The target is the transcription factor Pcc1 from Candidatus Marsarchaeota group 2, possibly a single domain of it.

Target sequence: MYSKRMVRRLWPSPSEVCSVSTSTLGLTEVDAELCVHMVSPAQAESVYWAVLPEVETWPRGATSVRLTLSGSTVCAYIHATRISDMRAALNSVGSWLHVAATLLGEVA

Starting binder, a 71-residue minibinder: MHYPYLIEISLRFKFNDDDDPRIIRVTLSRANGGTVKAEAREEYDDDEDDEEEEEELIRLILEFASRFFRV

Predicted complex (target, then binder):
């Protein structure tokens, strides 16, 4: 595992948060792009088709999900208006991609 | 056939008081020999502090990526 320090340096101090915290109350949207670059186009295509039905039946409401396939890469695009909704969507989409990749990555 | 060699995750946060969306990109890759490389950086220099919820999303993304590198 490489550097953890890259994550920590982007946050301002707690005292700055106290003085400007109103900006965090203004969150209107959060978008996530989760791209998985696989070893082969055939594997990516199989994962895409396995996950696509779940994305197409995604409940309508505060979140939306799209799935794309390009070469050996499958991308999921998630839109939400609250962090808690994004967390739930990421858990679902990430789990589906993981399960599909595991099942379709069989070494038979 | 093993799991994906490279995972890229991008989060874009937009605030109605701020026209500068905050973008955090997390890249995970498996090097030859099985070493996992993790790299996260903000593409946009924003001095505003992220709430604990945003930090939780970053941890969630890293957790997802680690699952993809394991069976």
């Amino acid at each position: 595992m490489y550097s953890k320090r890259m994550v920590r340096r982007l946050w301002p101090s707690p005292s700055e948060v106290c003085s400007v915290s109103t900006s965090t109350l203004g969150l209107t949207e959060v978008d996530a792009e989760l791209c998985v670059h696989m070893v082969s186009p055939a594997q990516a295509e199989s994962v895409y088709w396995a996950v696509l039905p779940e994305v197409e039946t995604w409940p309508r409401g505060a979140t939306s999900v799209r799935l794309t396939l390009s070469g050996s890469t499958v991308c999921a695009y998630i839109h939400a208006t609250r962090i808690s909704d994004m967390r739930a969507a990421l858990n679902s989409v990430g789990s589906w991609l993981h399960v599909a990749a595991t099942l379709l990555g069989e070494v038979a | 056939m093993h799991y994906p060699y490279l995972i890229e995750i991008s989060l874009r946060f937009k605030f109605n008081d701020d026209d500068d969306p905050r973008i955090i990109r997390v890249t995970l890759s498996r090097a030859n020999g099985g070493t996992v490389k993790a790299e996260a950086r903000e593409e946009y220099d924003d001095d505003e502090d992220d709430e604990e919820e945003e930090e939780e999303l970053i941890r969630l993304i890293l957790e997802f990526a680690s699952r993809f590198f394991r069976v």

All structures here are predicted, and every statement about binding is computed from them rather than measured.

## Candidate 1

R25→L changes a position on the binder's second strand that has no steady contact with the target. With this mutation, the binder ends up with about the same predicted binding as before. The leucine also stays out of the interface, and the starting design remains the baseline.

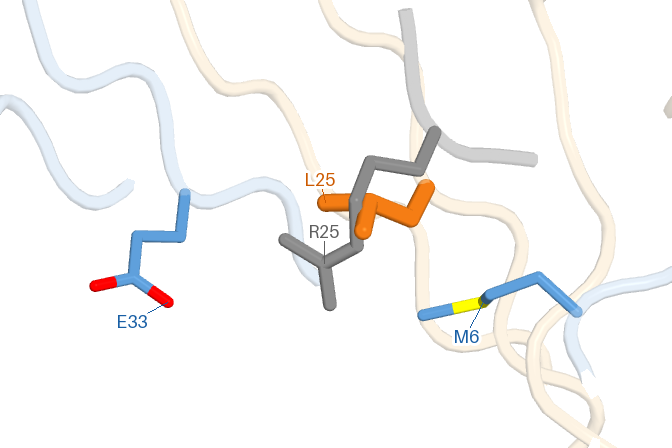
R25→L near target M6 and E33, with the old side chain gray, the new one orange and target residues blue. The close-ups each come from a single predicted structure, whose polar contacts are dashed; the description keeps to bonds found in a majority of the models.

## Candidate 2

In D49→E + L57→D + R67→H, the binder's helix residue L57 starts against target I83, M86 and R87. Its R67 grazes target S95 and H98, while loop residue D49 makes no lasting contact. The variant is predicted to preserve affinity and is not kept. D57 moves to target T24, and the other new residues sit clear. As the pose shifts, binder L60 and F68 pick up target V20 and L34, which may offset the lost leucine packing.

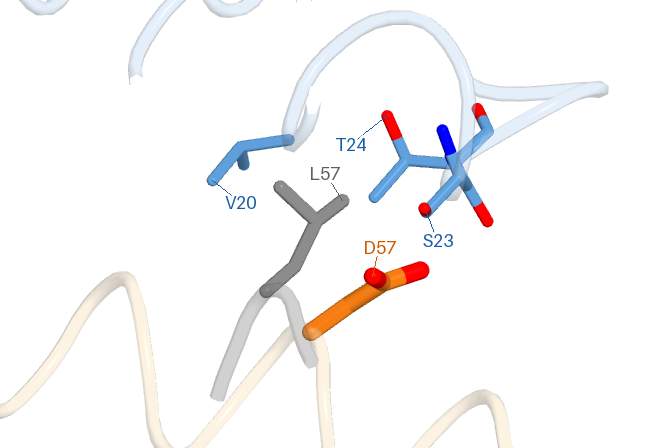
L57→D with target V20, S23 and T24, the old binder laid onto the new pose.

## Candidate 3

M1→Y + I24→H replaces the binder's first residue, which brushes target G105 and V107, and a second-strand residue outside the interface. Carrying these mutations, the binder is expected to bind like the baseline, which stays. Y1 rests against target E106, but a contact at a presumably mobile chain end seems to add little.

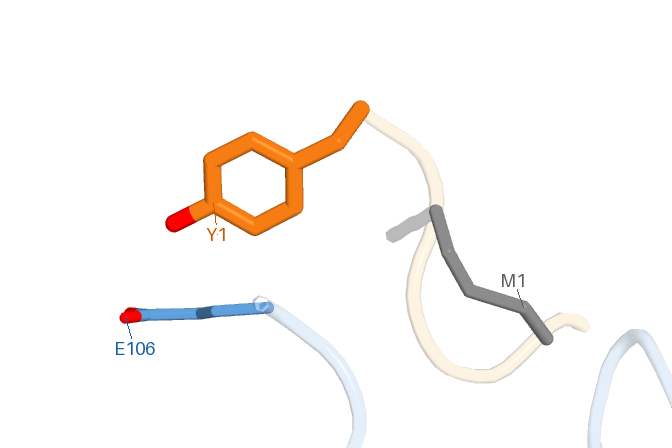
M1→Y with target E106, the old binder laid onto the new pose.

## Candidate 4

The mutations are L6→H + S10→R + E48→L + L60→V. On the binder's first strand, L6 and S10 form backbone hydrogen bonds with target H37 and E33, and L6 also packs against H37. Binder L60 lies on target R87, L90 and N91, while E48 is away from the interface.

Modelled binding afterwards is the same, so nothing is carried forward. H6 keeps the leucine's contacts, R10 adds a salt bridge to target E33, and the smaller V60 retains only target R87. The gain and loss may cancel.

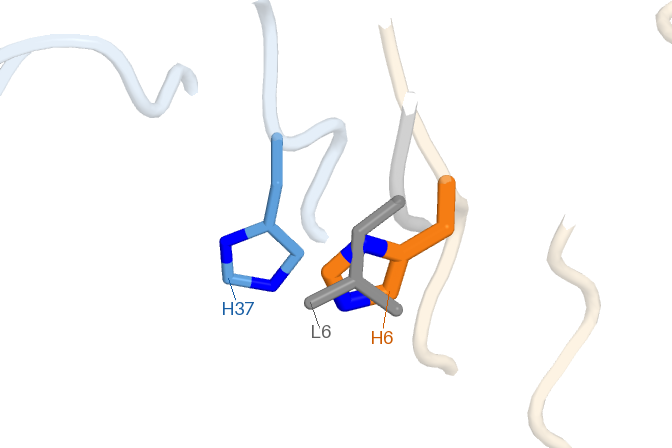
L6→H beside target H37.

## Candidate 5

R12→I + E53→Y + E56→M alters a binder strand residue whose backbone pairs with target D31, and two helix glutamates that lie against target I83 and R87, respectively. In summary, the prediction is a neutral change, and the baseline holds. I12 keeps the backbone pairing, while Y53 and M56 only skim the target's T22–L25 stretch. The glutamates' packing appears dispensable in this pose.

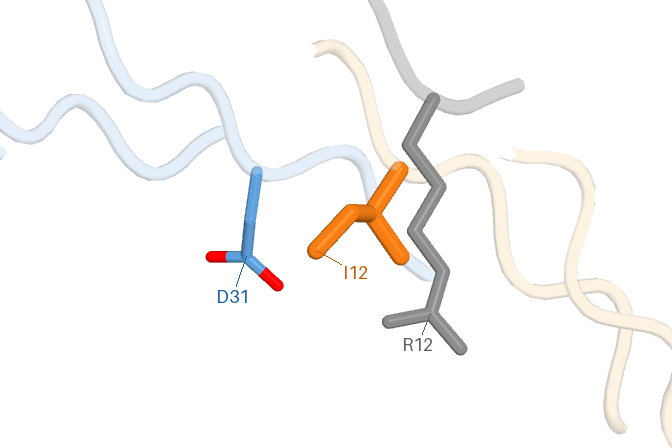
R12→I beside target D31.

## Candidate 6

D47→K + L57→A pairs a binder loop position that has no steady contact with the leucine covering target I83, M86 and R87. The binder ends up with much the same computed binding, and neither mutation is kept. Neither new residue holds a contact. Instead, binder Y5 reaches target H98 and A101, and binder E63 forms a salt bridge with target R87, so repositioning may again make up for the leucine.

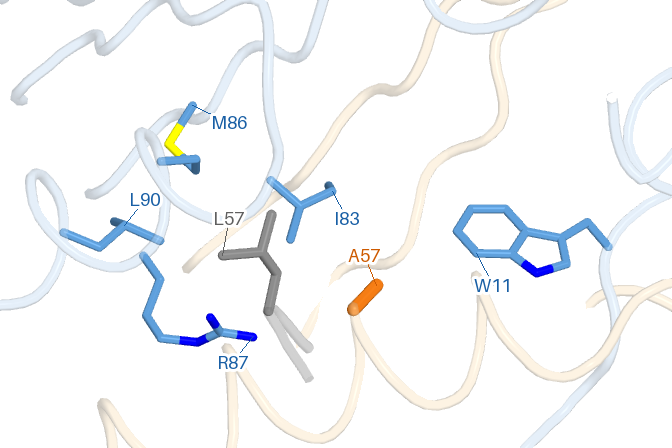
L57→A with target W11, I83, M86, R87 and L90.

## Candidate 7

In F13→V + E53→Q, the binder's F13 starts among target L27, V30 and I83, and its E53 also touches I83. This variant is modelled as affinity-preserving, leaving the baseline in place. The shorter V13 reaches only target L27, and Q53 grazes target L25 and G26. New packing of binder E56 on target I83 and binder F64 on target L34 may compensate.

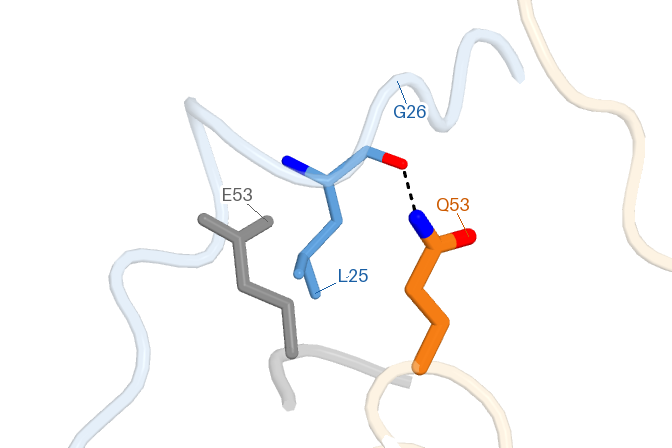
E53→Q with target L25 and G26, the old binder laid onto the new pose.

## Candidate 8

S10→H + L57→D revisits the binder serine paired with target E33 and the leucine on target I83, M86 and R87. With both, the binder is predicted to bind like the baseline, and they are dropped. H10 keeps the backbone bond and packs against target E33, while D57 sits on target T24 and I83. Either both effects are small or one masks the other.

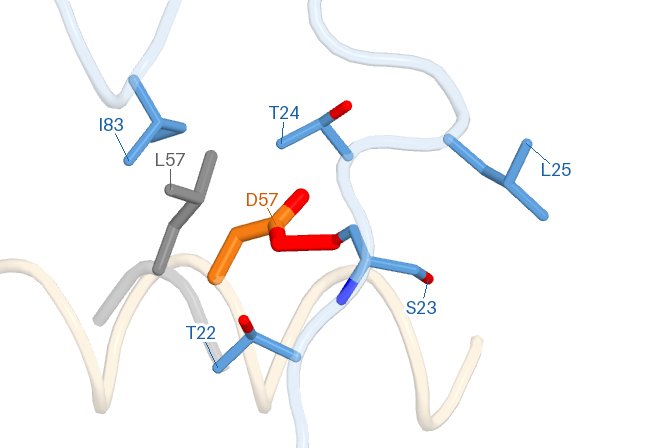
L57→D with target T22, S23, T24, L25 and I83, the old binder laid onto the new pose.

## Candidate 9

S10→I changes only the binder serine, whose contact is its backbone bond to target E33. Predicted binding after this mutation is stronger, and it becomes the baseline. I10 keeps the bond and packs against E33, while binder F64 gains target L34.

Histidine also packed on E33 without a net gain, though alongside another mutation. Isoleucine's additional advantage may be its β-branched side chain, which favors strand geometry and could steady the pairing.

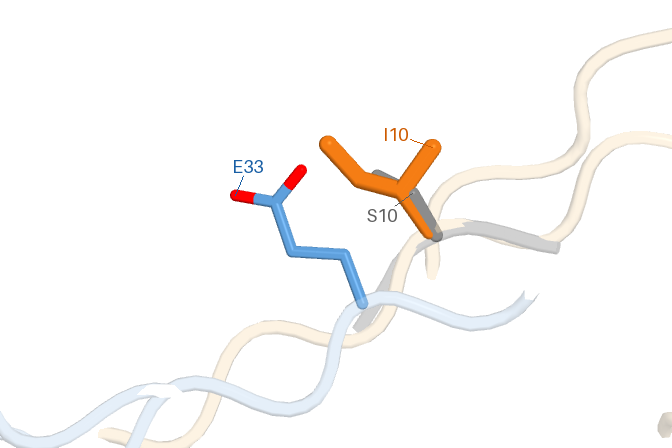
S10→I beside target E33.

## Candidate 10

R12→L acts further along the same binder strand, where the arginine's backbone pairs with target D31. The predicted result is a setback, so R12 stays. L12 retains the backbone bond, and the contacts do not explain the drop. Losing a positive charge near the acidic D31 could matter, but isoleucine was tolerated here in candidate 5, with other mutations and an earlier baseline.

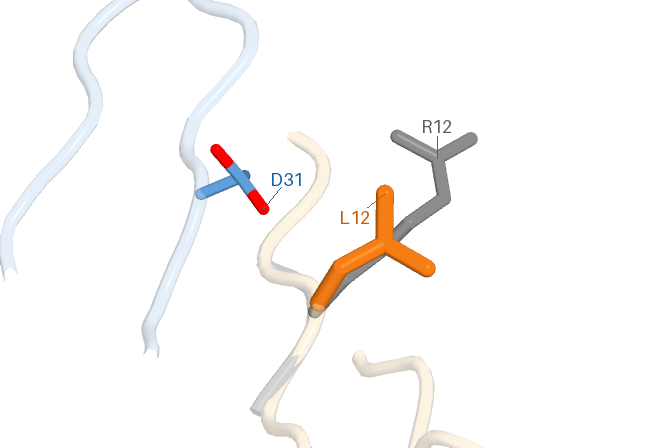
R12→L with target D31, the old binder laid onto the new pose.

## Candidate 11

In F15→Y + E42→R, the binder's F15 lies on target G26 and L27 in the current baseline, and its third-strand E42 has no steady contact. The binder ends up with better predicted binding, and both mutations join the baseline. Y15 extends to target T24, R42 stays clear, and binder R67 settles against target H98. A ring with a polar tip plausibly suits this target loop, but neither mutation is tested alone.

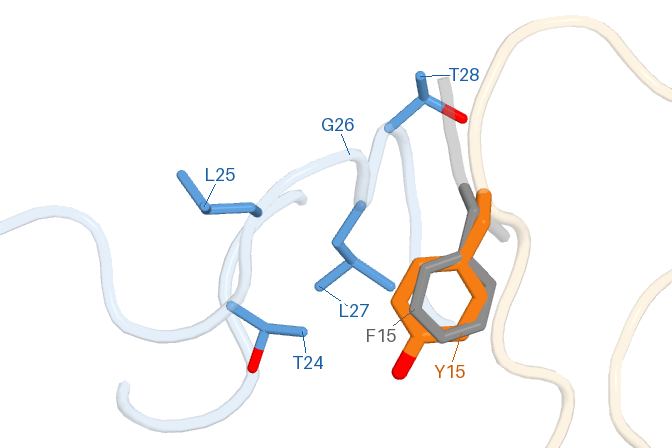
F15→Y with target T24, L25, G26, L27 and T28.

## Candidate 12

E54→A + L57→F changes two binder helix residues: E54 brushes target I83, and L57 now covers target I83, M86, R87 and L90. The variant is computed to preserve affinity and is set aside. A54 makes no lasting contact, and F57 covers the same patch except for L90. With aspartate and alanine also tolerated in earlier combinations, position 57 looks permissive.

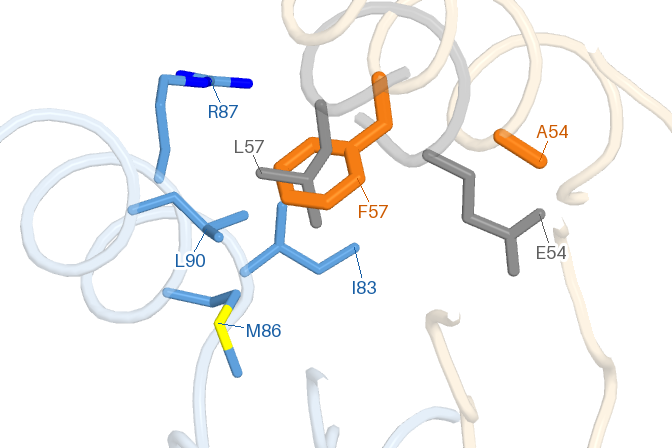
L57→F + E54→A with target I83, M86, R87 and L90.

## Candidate 13

V71→Q replaces the binder's last residue, which has no steady hold on the target. Carrying it, the binder is expected to match the baseline, which is unchanged. Q71 grazes target H98 and binder P4 gains target M38. Binder R67 leaves H98, however, and binder K14 loses its salt bridge to target E29, suggesting an even trade.

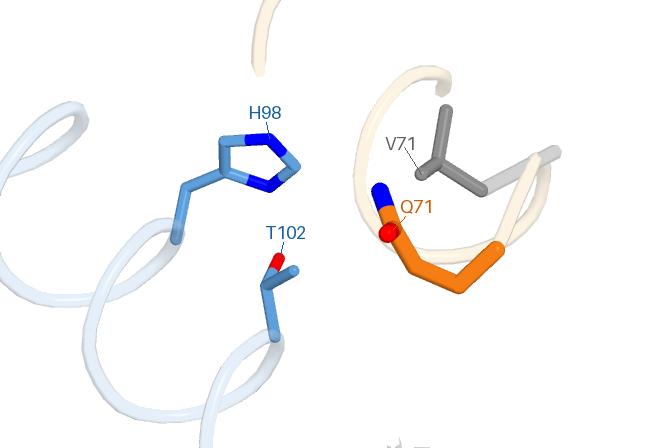
V71→Q with target H98 and T102.

## Candidate 14

The mutations are Y3→V + L6→K + L60→F + V71→Q. Binder Y3 rests on target A101, L6 pairs with and packs on target H37, L60 touches target R87, and V71 is free. Modelled binding afterwards is stronger, and all four enter the baseline.

V3 only brushes target V39, K6 preserves the H37 contacts, and Q71 again skims target H98. F60 spans target R87 and N91, so its broad ring may cover that helix better, although binder L57 and F64 lose some packing. V71→Q was neutral alone, which points toward the other mutations without separating them.

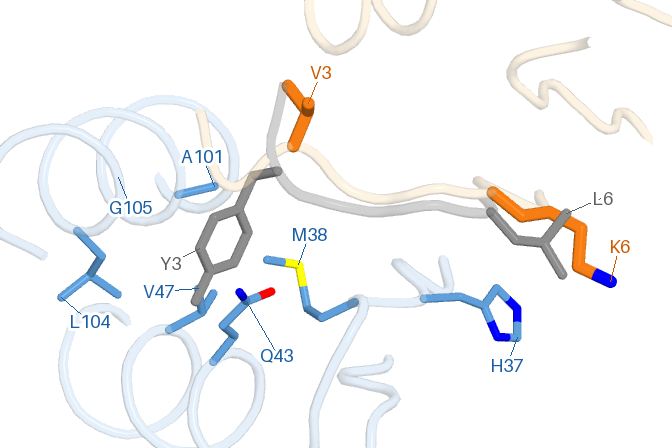
Y3→V + L6→K with target H37, M38, Q43, V47, A101, L104 and G105.

## Candidate 15

I7→N + E8→D falls within the binder's first strand. I7 lightly touches target L34, C35 and H37, while E8 pairs with the backbone of target C35 and hydrogen-bonds to H37. The prediction comes out as a setback, and the pair is discarded.

N7 packs on target V36 and bonds to the H37 backbone, while D8 keeps only the C35 pairing. Nearby, binder Y5 loses its backbone bond and packing with target H37, and binder P4 leaves V36. Asparagine and aspartate are both poor strand formers, so this end of the pairing may be fraying.

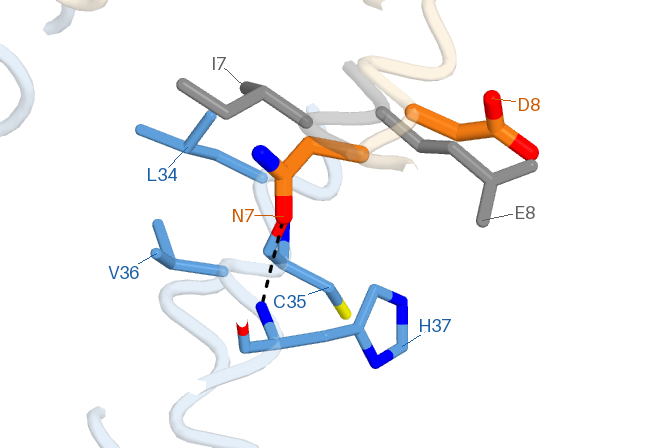
E8→D + I7→N with target L34, C35, V36 and H37.

## Candidate 16

I7→V + D50→L changes that same lightly touching isoleucine and a binder loop aspartate with no steady contact. The binder ends up with stronger computed binding, making this the baseline. V7 grazes target L34, C35 and V36, and L50 stays clear. Binder F68 gains target V36 and binder R67 gains a backbone hydrogen bond with target H98, though binder E8 loses its bond to H37.

Valine keeps the β-branching with less bulk, perhaps letting the binder's helix settle closer. D50→L may also contribute, for example by removing charge from a very acidic loop.

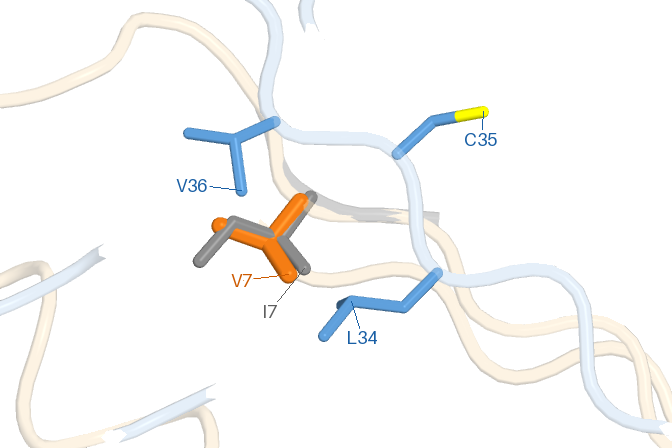
I7→V with target L34, C35 and V36, the old binder laid onto the new pose.

## Candidate 17

In Y5→E + R59→E + F64→L, binder Y5 pairs with and packs against target H37. On the binder's helix, F64 lies on target G94 and S95, and R59 has no lasting contact. The variant is predicted to enhance affinity and becomes the baseline.

E5 keeps the backbone bond and packs on target V39, while E59 remains uninvolved. L64 sits on target L90 and G94, as binder I61 gives up L90 and binder V7 gains target V36. Leucine may fit this nonpolar patch more snugly, though the credit belongs to the set.

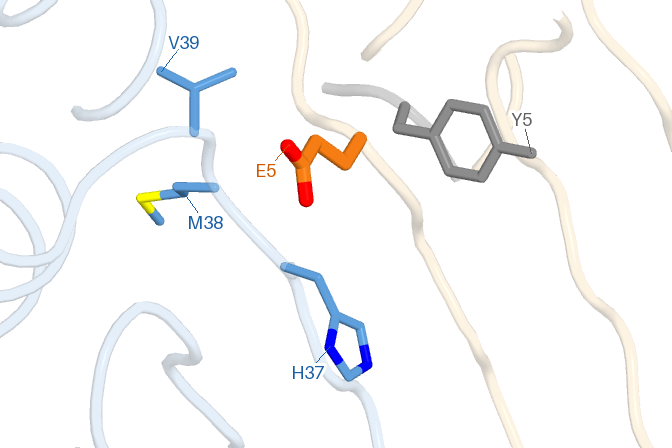
Y5→E with target H37, M38 and V39.

## Candidate 18

N16→E + L62→V + S66→L involves a binder loop residue that bonds to the backbone of target G26 and packs on G26 and T28, plus two helix positions outside the interface. Carrying these, the binder is modelled to bind like the baseline, so they are not kept. E16 reproduces the asparagine's contacts, consistent with a mainly backbone role, and V62 and L66 stay clear.

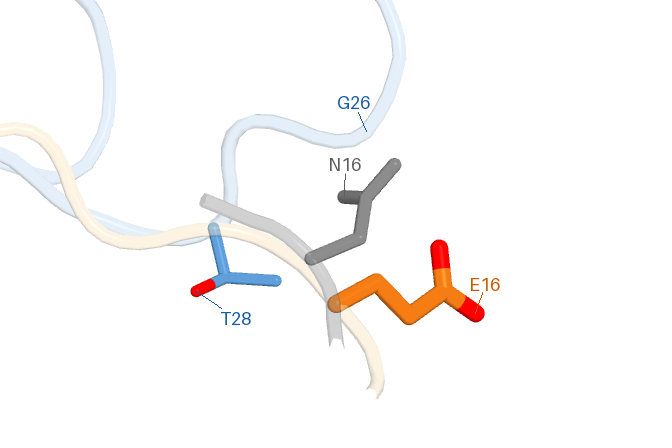
N16→E with target G26 and T28.

## Candidate 19

The mutations are E8→F + Y15→M + D49→S + L64→I. Binder E8 pairs with target C35, Y15 lies on target G26 and L27, L64 covers target L90 and G94, and D49 makes no steady contact. Predicted binding afterwards is far weaker, and the baseline stands.

F8 keeps the pairing and adds packing on target E33, C35 and H37. M15 retains the tyrosine's contacts, S49 stays clear, and I64 loses target G94. The contacts hardly explain so large a fall. A β-branched residue in the helix, a bulky ring on the strand or the loss of the aromatic at 15 could each contribute.

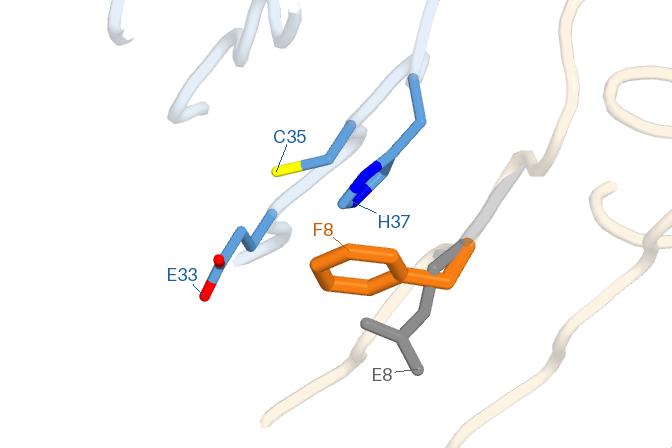
E8→F with target E33, C35 and H37.

## What the predictions favor

The best design is candidate 17, which accumulates the mutations of candidates 9, 11, 14, 16 and 17. It is predicted to bind far better than the start, with a confidently modelled interface.

Final sequence: MHVPEKVEIILRFKYNDDDDPRIIRVTLSRANGGTVKAEARREYDDDEDLEEEEEELIEFILELASRFFRQ

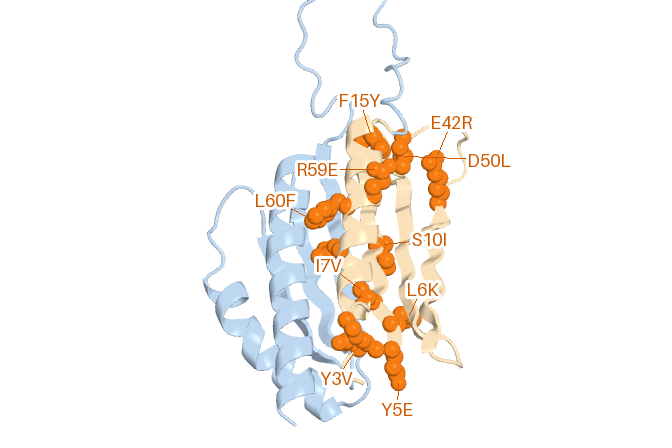
The whole final complex, with the target pale blue, the binder pale orange and side chains that differ from the start as orange spheres.

Above all, the predictions favor continuous backbone pairing between binder residues 5–16 and the target's G26–H37 stretch. Along it, they favor β-branched residues at binder 7 and 10, against target V36 and E33, with isoleucine at 10 the only gain traced to a single mutation. Nonpolar I9, L11 and F13 cover target L34, A32 and the L27/V30/I83 cluster, and tyrosine at 15 lies over target G26 and L27. Binder positions 6 and 16 accept varied side chains while keeping their backbone bonds.

The binder's helix supplies the other face, where the best model places F60 on target R87 and N91, L64 on target L90 and G94, and F68 on target V36, L97 and H98. These sites appear to suit large nonpolar side chains, while positions 53 and 57, near target I83, are forgiving.

The predictions argue against leucine at binder 12, asparagine and aspartate together at 7 and 8, and the combination in candidate 19. Both replacements of E8 occur in weaker designs, so keeping it is prudent, though neither is isolated. An added salt bridge or extra packing does not by itself ensure better predicted binding.